The starting design was a 118-residue nanobody (VHH), for which modelling found no reliable position on the target. That target was a eumetazoan protein containing the guanine nucleotide exchange domain of the translation elongation factor EF1B beta/delta subunit. All structures, and the effect of each sequence change, were computed rather than measured.

Target sequence: MASANDEKTKKSVILDVKPWDDETDLVEMEKLVRSVEMDGLAWGGPGQLVPLAFGIQKLQIACIIDGDKVSVDDLIETITEQFEDHVQSVELVAINIL

Starting nanobody: QVQLVQSGGGLVQAGGSLRLSCAASVRLTGNYLVGWYRQAPGKQRELVADIFGESTPSYADSGKGRFTISRDNAKNTVYLQMNRLKPEDTAVYYCHAVDLWQPEESAWGQGTQVTVSS

This is the structural model for those sequences.
């Protein structure tokens, strides 16, 4: 998608979702993250489990947002607060205008 | 590099239907955003519909209710079904695919003419 307009609203977003420990159910954690619904948010295919530290993996997951409707900060806060039993923190890895 | 080959355009009377196809050279996994765009003479290229992952497809107002985007993963093909066509739908239609993990390496199809006569 070539564009002369830098203000296109759709953006790709990659997030790291960190569990509390190596006993956290990562399959359930991804299910919970994907359950977040916001107008202008679309989740991609299954996320990837990436080593974070010895014995602990993080979930790396991609989505598309409409930048006029969804704030990355709000999305991160929603995931962190709603799923405190599984999610220690969420970090933005990459954001690109589509 | 993803290659997209389009088919299915042509001339149709107002009120008619066409189905456009966009076949990809690679598996279009859930990490691909695939969309249909159109460009009428003298106008900017505009989004018509797109589909991403498991999400509900999105549609521009101009085709909402008349156009349906769908995907056949076994054939690596994305379709645009256009019903109740109007002369103002006349344009060159393009498919576009971008891999969210490599968004700088998007690809466009070659384009297909859709002409709707009154």

Residues are numbered sequentially along each chain, not by an antibody scheme. Every mutation was made in the binder, on the running best, which was initially the starting design.

## Mutant 1: L100R and S106D

L100 and S106 lay in CDR3 and had no assignable contacts in the unplaced starting design. With L100R and S106D, the predicted affinity for the target fell. The mutant also lacked a reliable pose, so no contact explained the cost of the charged pair.

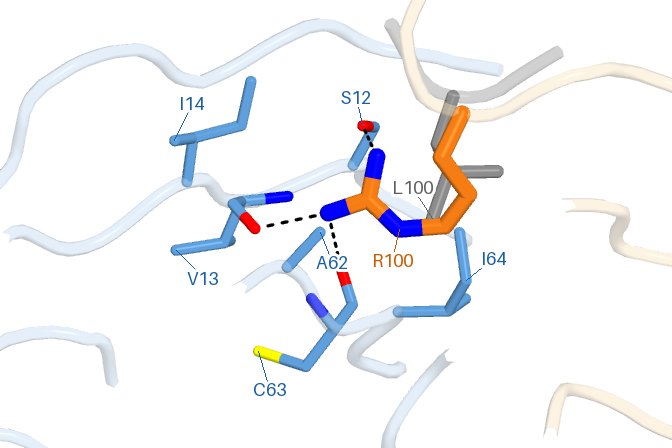
L100R near target I14, A62, C63 and I64, with the old side chain gray, the new one orange and target residues blue. The close-ups each come from a single predicted structure, whose polar contacts are dashed; the discussion ignores those that don't recur across predictions.

## Mutant 2: L100K

The same CDR3 leucine, still without known partners, was changed alone. Variant L100K showed a loss in predicted affinity. Its placement remained uncertain, but the two results together suggested that a long, positively charged side chain suited position 100 less well than leucine.

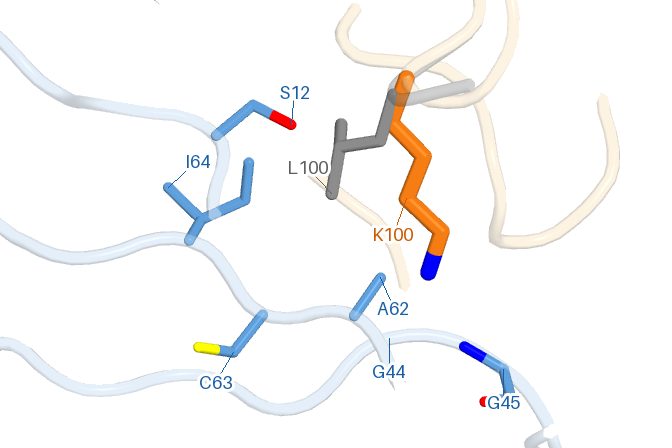
L100K near target G44, G45, A62 and I64.

## Mutant 3: S106P

S106 in CDR3, likewise without defined contacts, became proline. The binder with S106P was predicted to outbind the running best by a wide margin, and it replaced the starting design. The complex now had a defined pose, although P106 itself made no consistent contact with the target. Proline restricts the backbone, so it may have held CDR3 in a shape that presented other residues well.

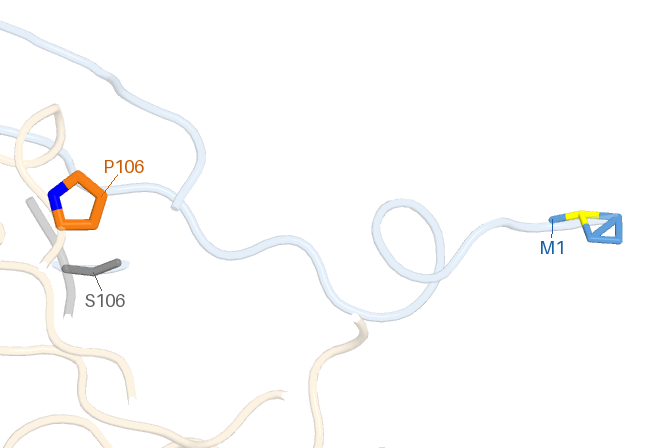
S106P, shown with target M1.

## Mutant 4: P103L

In the new running best, P103 of CDR3 rested against target N96. Against that design, P103L likely lost heavily on predicted binding. The mutant could not be placed reliably. The larger leucine may have fitted poorly beside the target strand carrying N96.

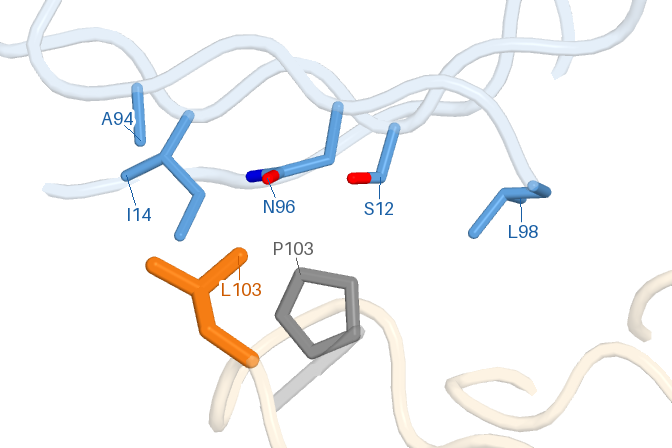
P103L laid onto the earlier design's pose, near target S12, N96 and L98.

## Mutant 5: F52I and S55F

In CDR2, F52 lay against target A42, W43, G44 and I64, while S55 grazed target A42. With F52I and S55F, the binder was predicted to hold the target less avidly. I52 retained only target I64, and F55 found no lasting partner. Binder G30 gained a backbone hydrogen bond to target G45, but binder L33 lost target K10 and binder L100 lost target C63. Thinner packing probably contributed, though the mutations could not be separated.

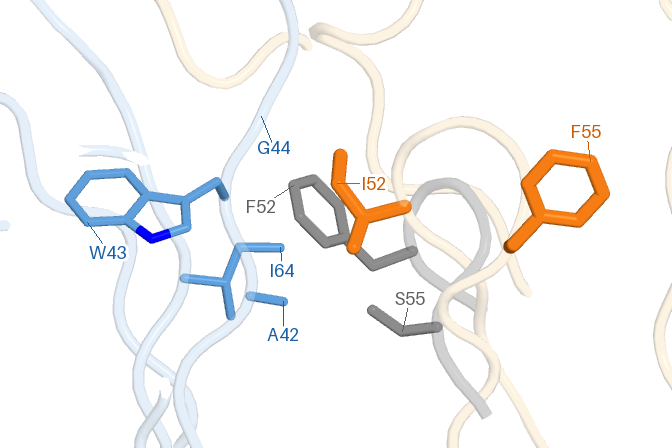
F52I and S55F near target A42, W43, G44 and I64.

## Mutant 6: D50A

D50 in CDR2 formed a salt bridge with target K10. With D50A, computed affinity fell sharply, and no dependable pose remained. Alanine can neither reach nor neutralize the lysine's amino group, so the charge pair was probably an anchor of the interface.

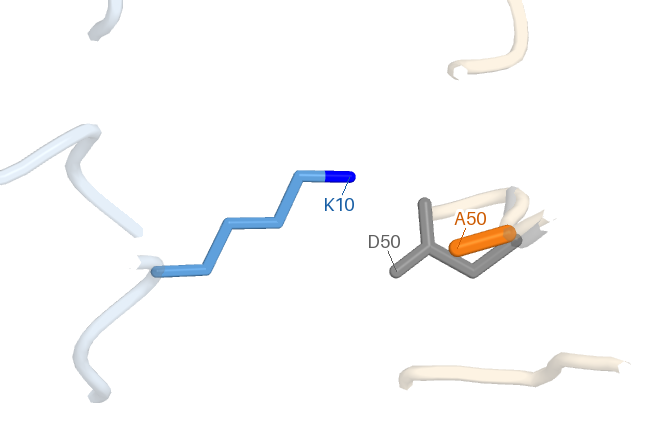
D50A laid onto the earlier design's pose, beside target K10.

## Mutant 7: W101Q

W101 in CDR3 covered target I14, Q60, I61 and A62. Variant W101Q showed a large loss in predicted affinity and had no settled position on the target. This largely nonpolar strand surface probably needed the broad indole ring, which a slender, polar glutamine could not replace.

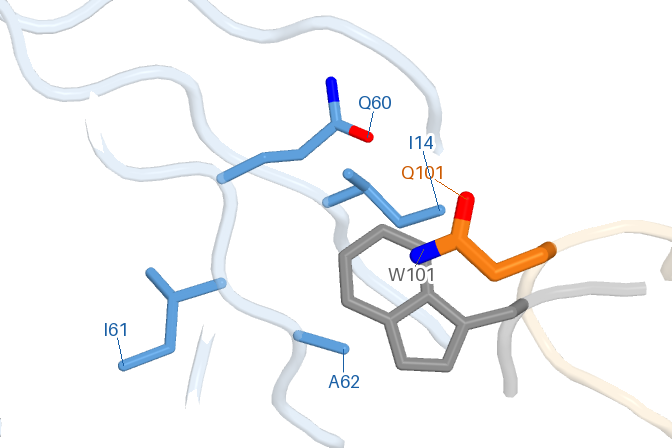
W101Q near target I14, Q60, I61 and A62.

## Mutant 8: L33D and L100F

L33 in CDR1 contacted target K10, I64 and L98, and L100 in CDR3 contacted target A62, C63 and I64. The binder with L33D and L100F was predicted to underperform the running best severely. Its pose was unresolved. A charge beside target I64, an oversized ring at binder position 100, or both could have disrupted the hydrophobic contact.

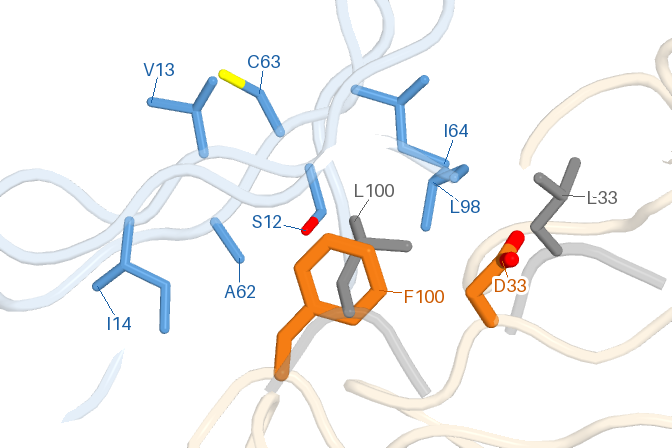
L100F and L33D near target A62, C63, I64 and L98.

## Mutant 9: G30Q and F52L

G30 in CDR1 only brushed target G44 and G45, while F52 spanned target A42, W43, G44 and I64. Against the running best, G30Q with F52L likely won on predicted binding, and both mutations were carried forward.

Q30 hydrogen-bonded to the backbone of target W43 and packed against target G44 and G45. The smaller L52 kept target A42 and I64. Binder D50 gained packing against target K10, while binder L33 lost target K10 and L98. Glycines leave the backbone accessible, which plausibly suited the glutamine amide, and leucine may have made room for it. Neither mutation was tested alone.

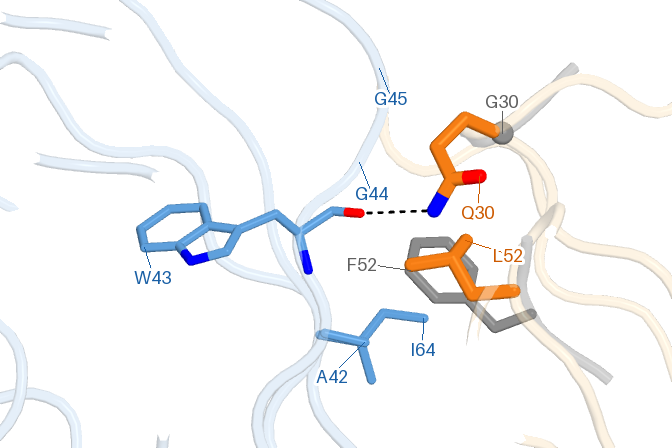
F52L and G30Q near target A42, W43, G44, G45 and I64.

## Mutant 10: N31L and L52R

N31 in CDR1 hydrogen-bonded to the backbone of target G45, and L52 sat on target A42 and I64. With N31L and L52R, the binder was expected to bind far less avidly. No reliable pose emerged. The pair removed a polar side chain from the target's glycine loop and brought a charge to a nonpolar patch, and either change could have been responsible.

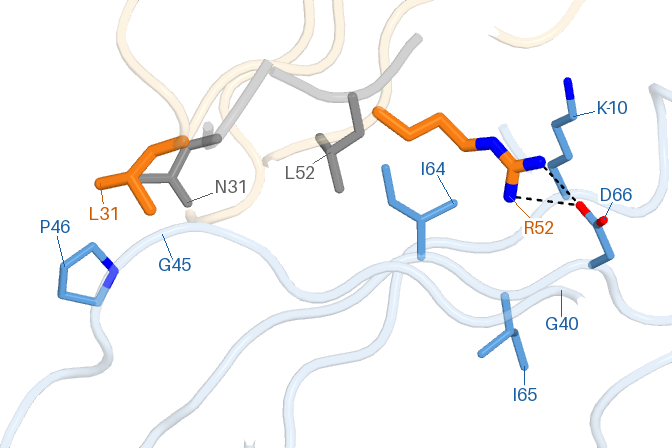
L52R and N31L near target K10, G45, I64 and D66.

## Mutant 11: P103S

P103, packed against target N96, was changed to serine. With P103S, predicted affinity stayed about where it was, and proline was retained. S103 hydrogen-bonded to target S12 and N96, perhaps compensating for the lost ring. Given the leucine result, small size seemed to matter more here than proline's rigidity.

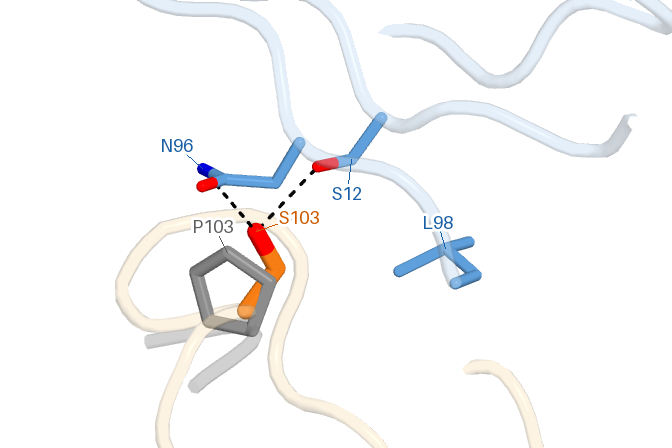
P103S near target S12, N96 and L98.

## Mutant 12: Q30T and S55F

Q30 bonded to the backbone of target W43 and lay over target G44 and G45, while S55 lightly touched target A42 and W43. The Q30T and S55F variant showed a large loss in computed affinity. T30 made only a backbone-to-backbone hydrogen bond with target G45, and F55 again had no stable contact. Binder W101 gained target Q48, and binder D50 lost its packing against target K10. Threonine was probably too short to stand in for glutamine, but S55F may have shared the blame.

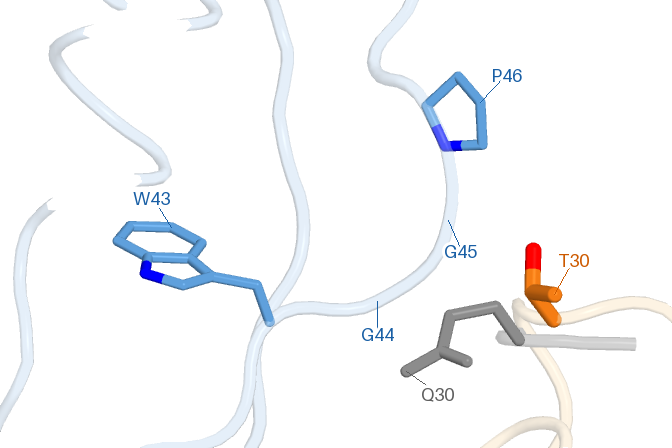
Q30T near target W43, G44 and G45.

## Mutant 13: L52Y

L52 in CDR2 packed against target A42 and I64. The binder with L52Y was predicted to fall far short of the running best, and its placement became uncertain. Phenylalanine had been accommodated here earlier, so a ring alone was an unlikely cause. The added hydroxyl, or crowding now that binder Q30 was present, may have been the difficulty.

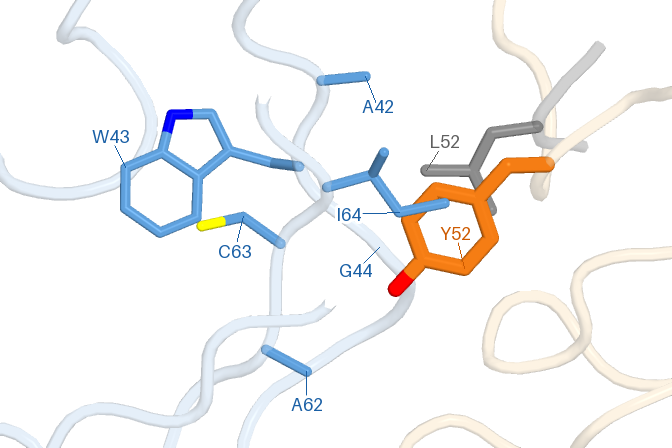
L52Y near target A42, W43, G44 and I64.

## Mutant 14: V98Y

Binder V98 in CDR3 touched target L98. Against the running best, V98Y likely tied on predicted binding, and it was not adopted. The tyrosine kept that contact and both packed against and hydrogen-bonded to target S12, but binder L33 lost target I64. The gain and the loss may have cancelled.

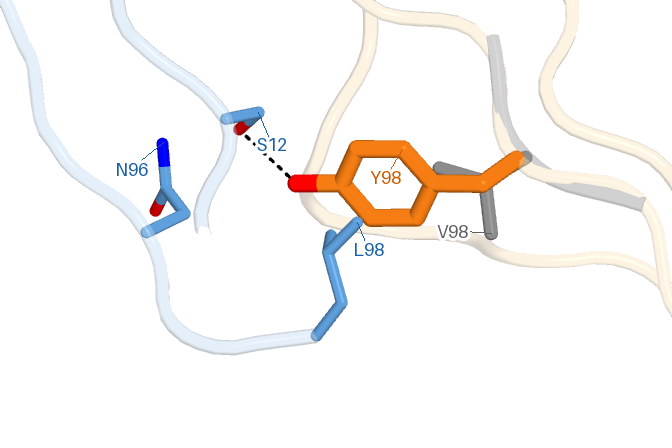
V98Y near target S12, N96 and L98.

## Mutant 15: L33I

L33 in CDR1 rested on target I64. With L33I, the binder was predicted to engage the target less avidly. I33 reached both target I64 and L98, but binder Q30 lost its bond to target W43 and its packing on target G44 and G45, gaining only a backbone hydrogen bond to the latter. Branching next to the backbone may have shifted CDR1, at a cost greater than the extra contact was worth.

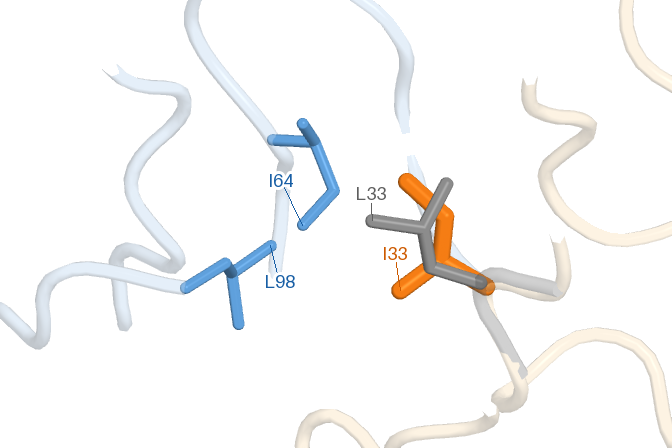
L33I near target I64 and L98.

## Mutant 16: N31P and L100D

N31 bonded to the backbone of target G45, and L100 lay on target A62, C63 and I64. With N31P and L100D, predicted affinity fell steeply. The binder shifted, leaving P31 grazing target A42 and W43, while D100 packed on target G44 and hydrogen-bonded to the backbone of target G44 and G45.

Binder L33 and L52 picked up target K10, and binder L52 also reached target I65. However, binder Q30 lost its bond to target W43, binder L33 left target I64, and binder P103 left target N96. The new contacts apparently could not repay the loss of the original fit, though neither mutation was isolated.

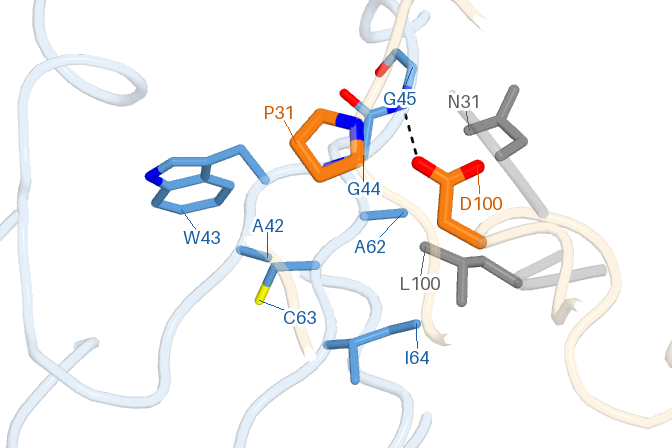
L100D and N31P near target W43, G44, G45, A62 and I64.

## Mutant 17: W101F and P103N

W101 covered target I14, Q60, I61 and A62, and P103 met target N96. The W101F and P103N variant showed a large loss in modelled affinity and could not be positioned with confidence. A smaller ring at position 101 and a larger side chain at 103 both followed the direction of earlier losses, so either could have accounted for this one.

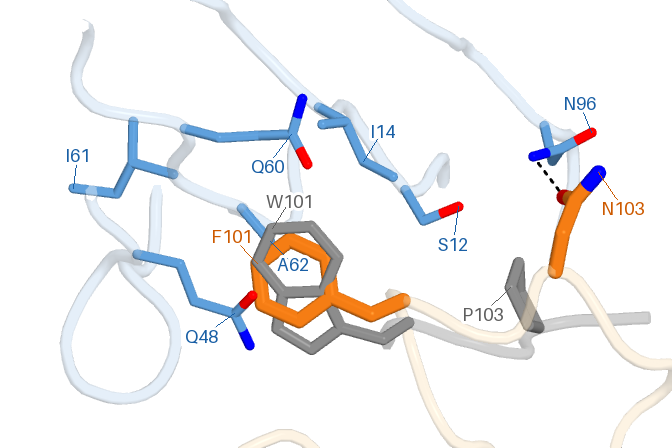
W101F and P103N near target I14, Q60, A62 and N96.

## Mutant 18: N31H and S58Y

N31 bonded to the backbone of target G45, and S58 in CDR2 hydrogen-bonded to target K10. The binder with N31H and S58Y was predicted to underperform the running best by a wide margin. Both rings made only glancing contact with those former partners. Binder Q30 also lost its hold on target W43, G44 and G45, although binder W101 gained target Q48. One or both rings were probably too bulky for these close polar contacts.

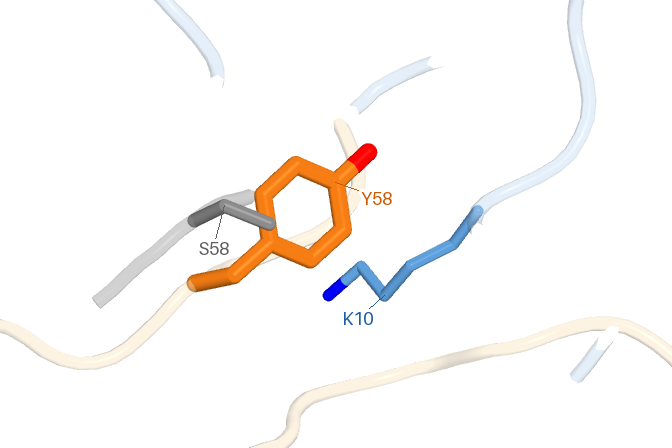
S58Y beside target K10.

## Mutant 19: N31D

N31, with its hydrogen bond to the backbone of target G45, was changed alone. Against the running best, N31D likely won on predicted binding, and it was kept. D31 made a hydrogen bond to the same backbone, so the contacts did not explain the gain. Aspartate has nearly the shape of asparagine, and its charge may have made it a better acceptor for a backbone NH.

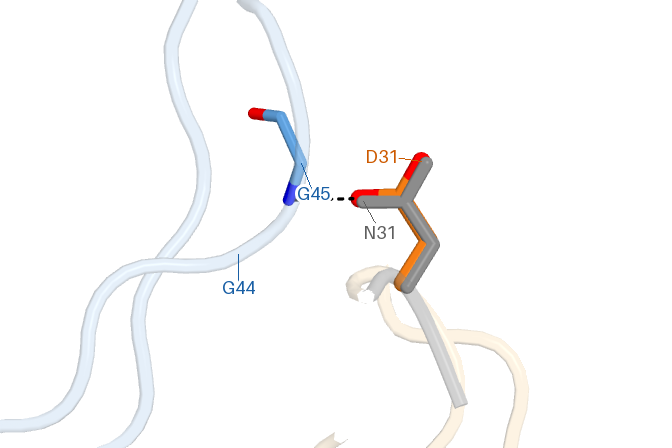
N31D near target G44 and G45.

## What the predictions favored

The overall best design carried G30Q, N31D, F52L and S106P. It had a confidently modelled interface and was predicted to bind far better than the starting design.

Final nanobody: QVQLVQSGGGLVQAGGSLRLSCAASVRLTQDYLVGWYRQAPGKQRELVADILGESTPSYADSGKGRFTISRDNAKNTVYLQMNRLKPEDTAVYYCHAVDLWQPEEPAWGQGTQVTVSS

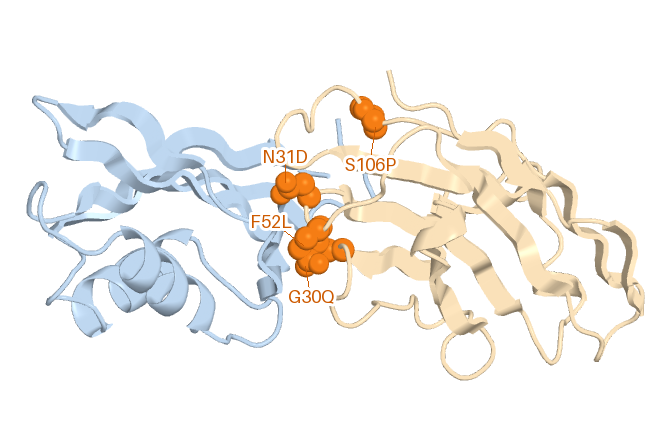
The whole final complex, with the target pale blue, the binder pale orange and the side chains that differ from the start as orange spheres.

The predictions favored hydrophobic cover for the target's strands, with binder W101 over target I14 and Q60 to A62, and binder L33, L52 and L100 gathered around target I64. Polar partners were favored beside that patch. Binder Q30 and D31 bonded to the backbone of target W43 and G45, while the acidic D50 and small S58 of the binder engaged target K10. A small residue, proline or serine, suited binder position 103 beside target N96. Proline at binder position 106 gave the largest step in predicted binding without steady contact of its own.

The predictions argued against removing the acid at binder position 50, shrinking W101, or introducing isoleucine at 33, tyrosine at 52 or leucine at 103. They also disfavored charge at binder positions 33, 52 and 100, bulky or nonpolar residues at 31, and rings at 55 and 58, although most of that evidence came from paired mutations. Added contacts brought no predicted benefit when they displaced the binder's hold on target I64 or the glycine loop.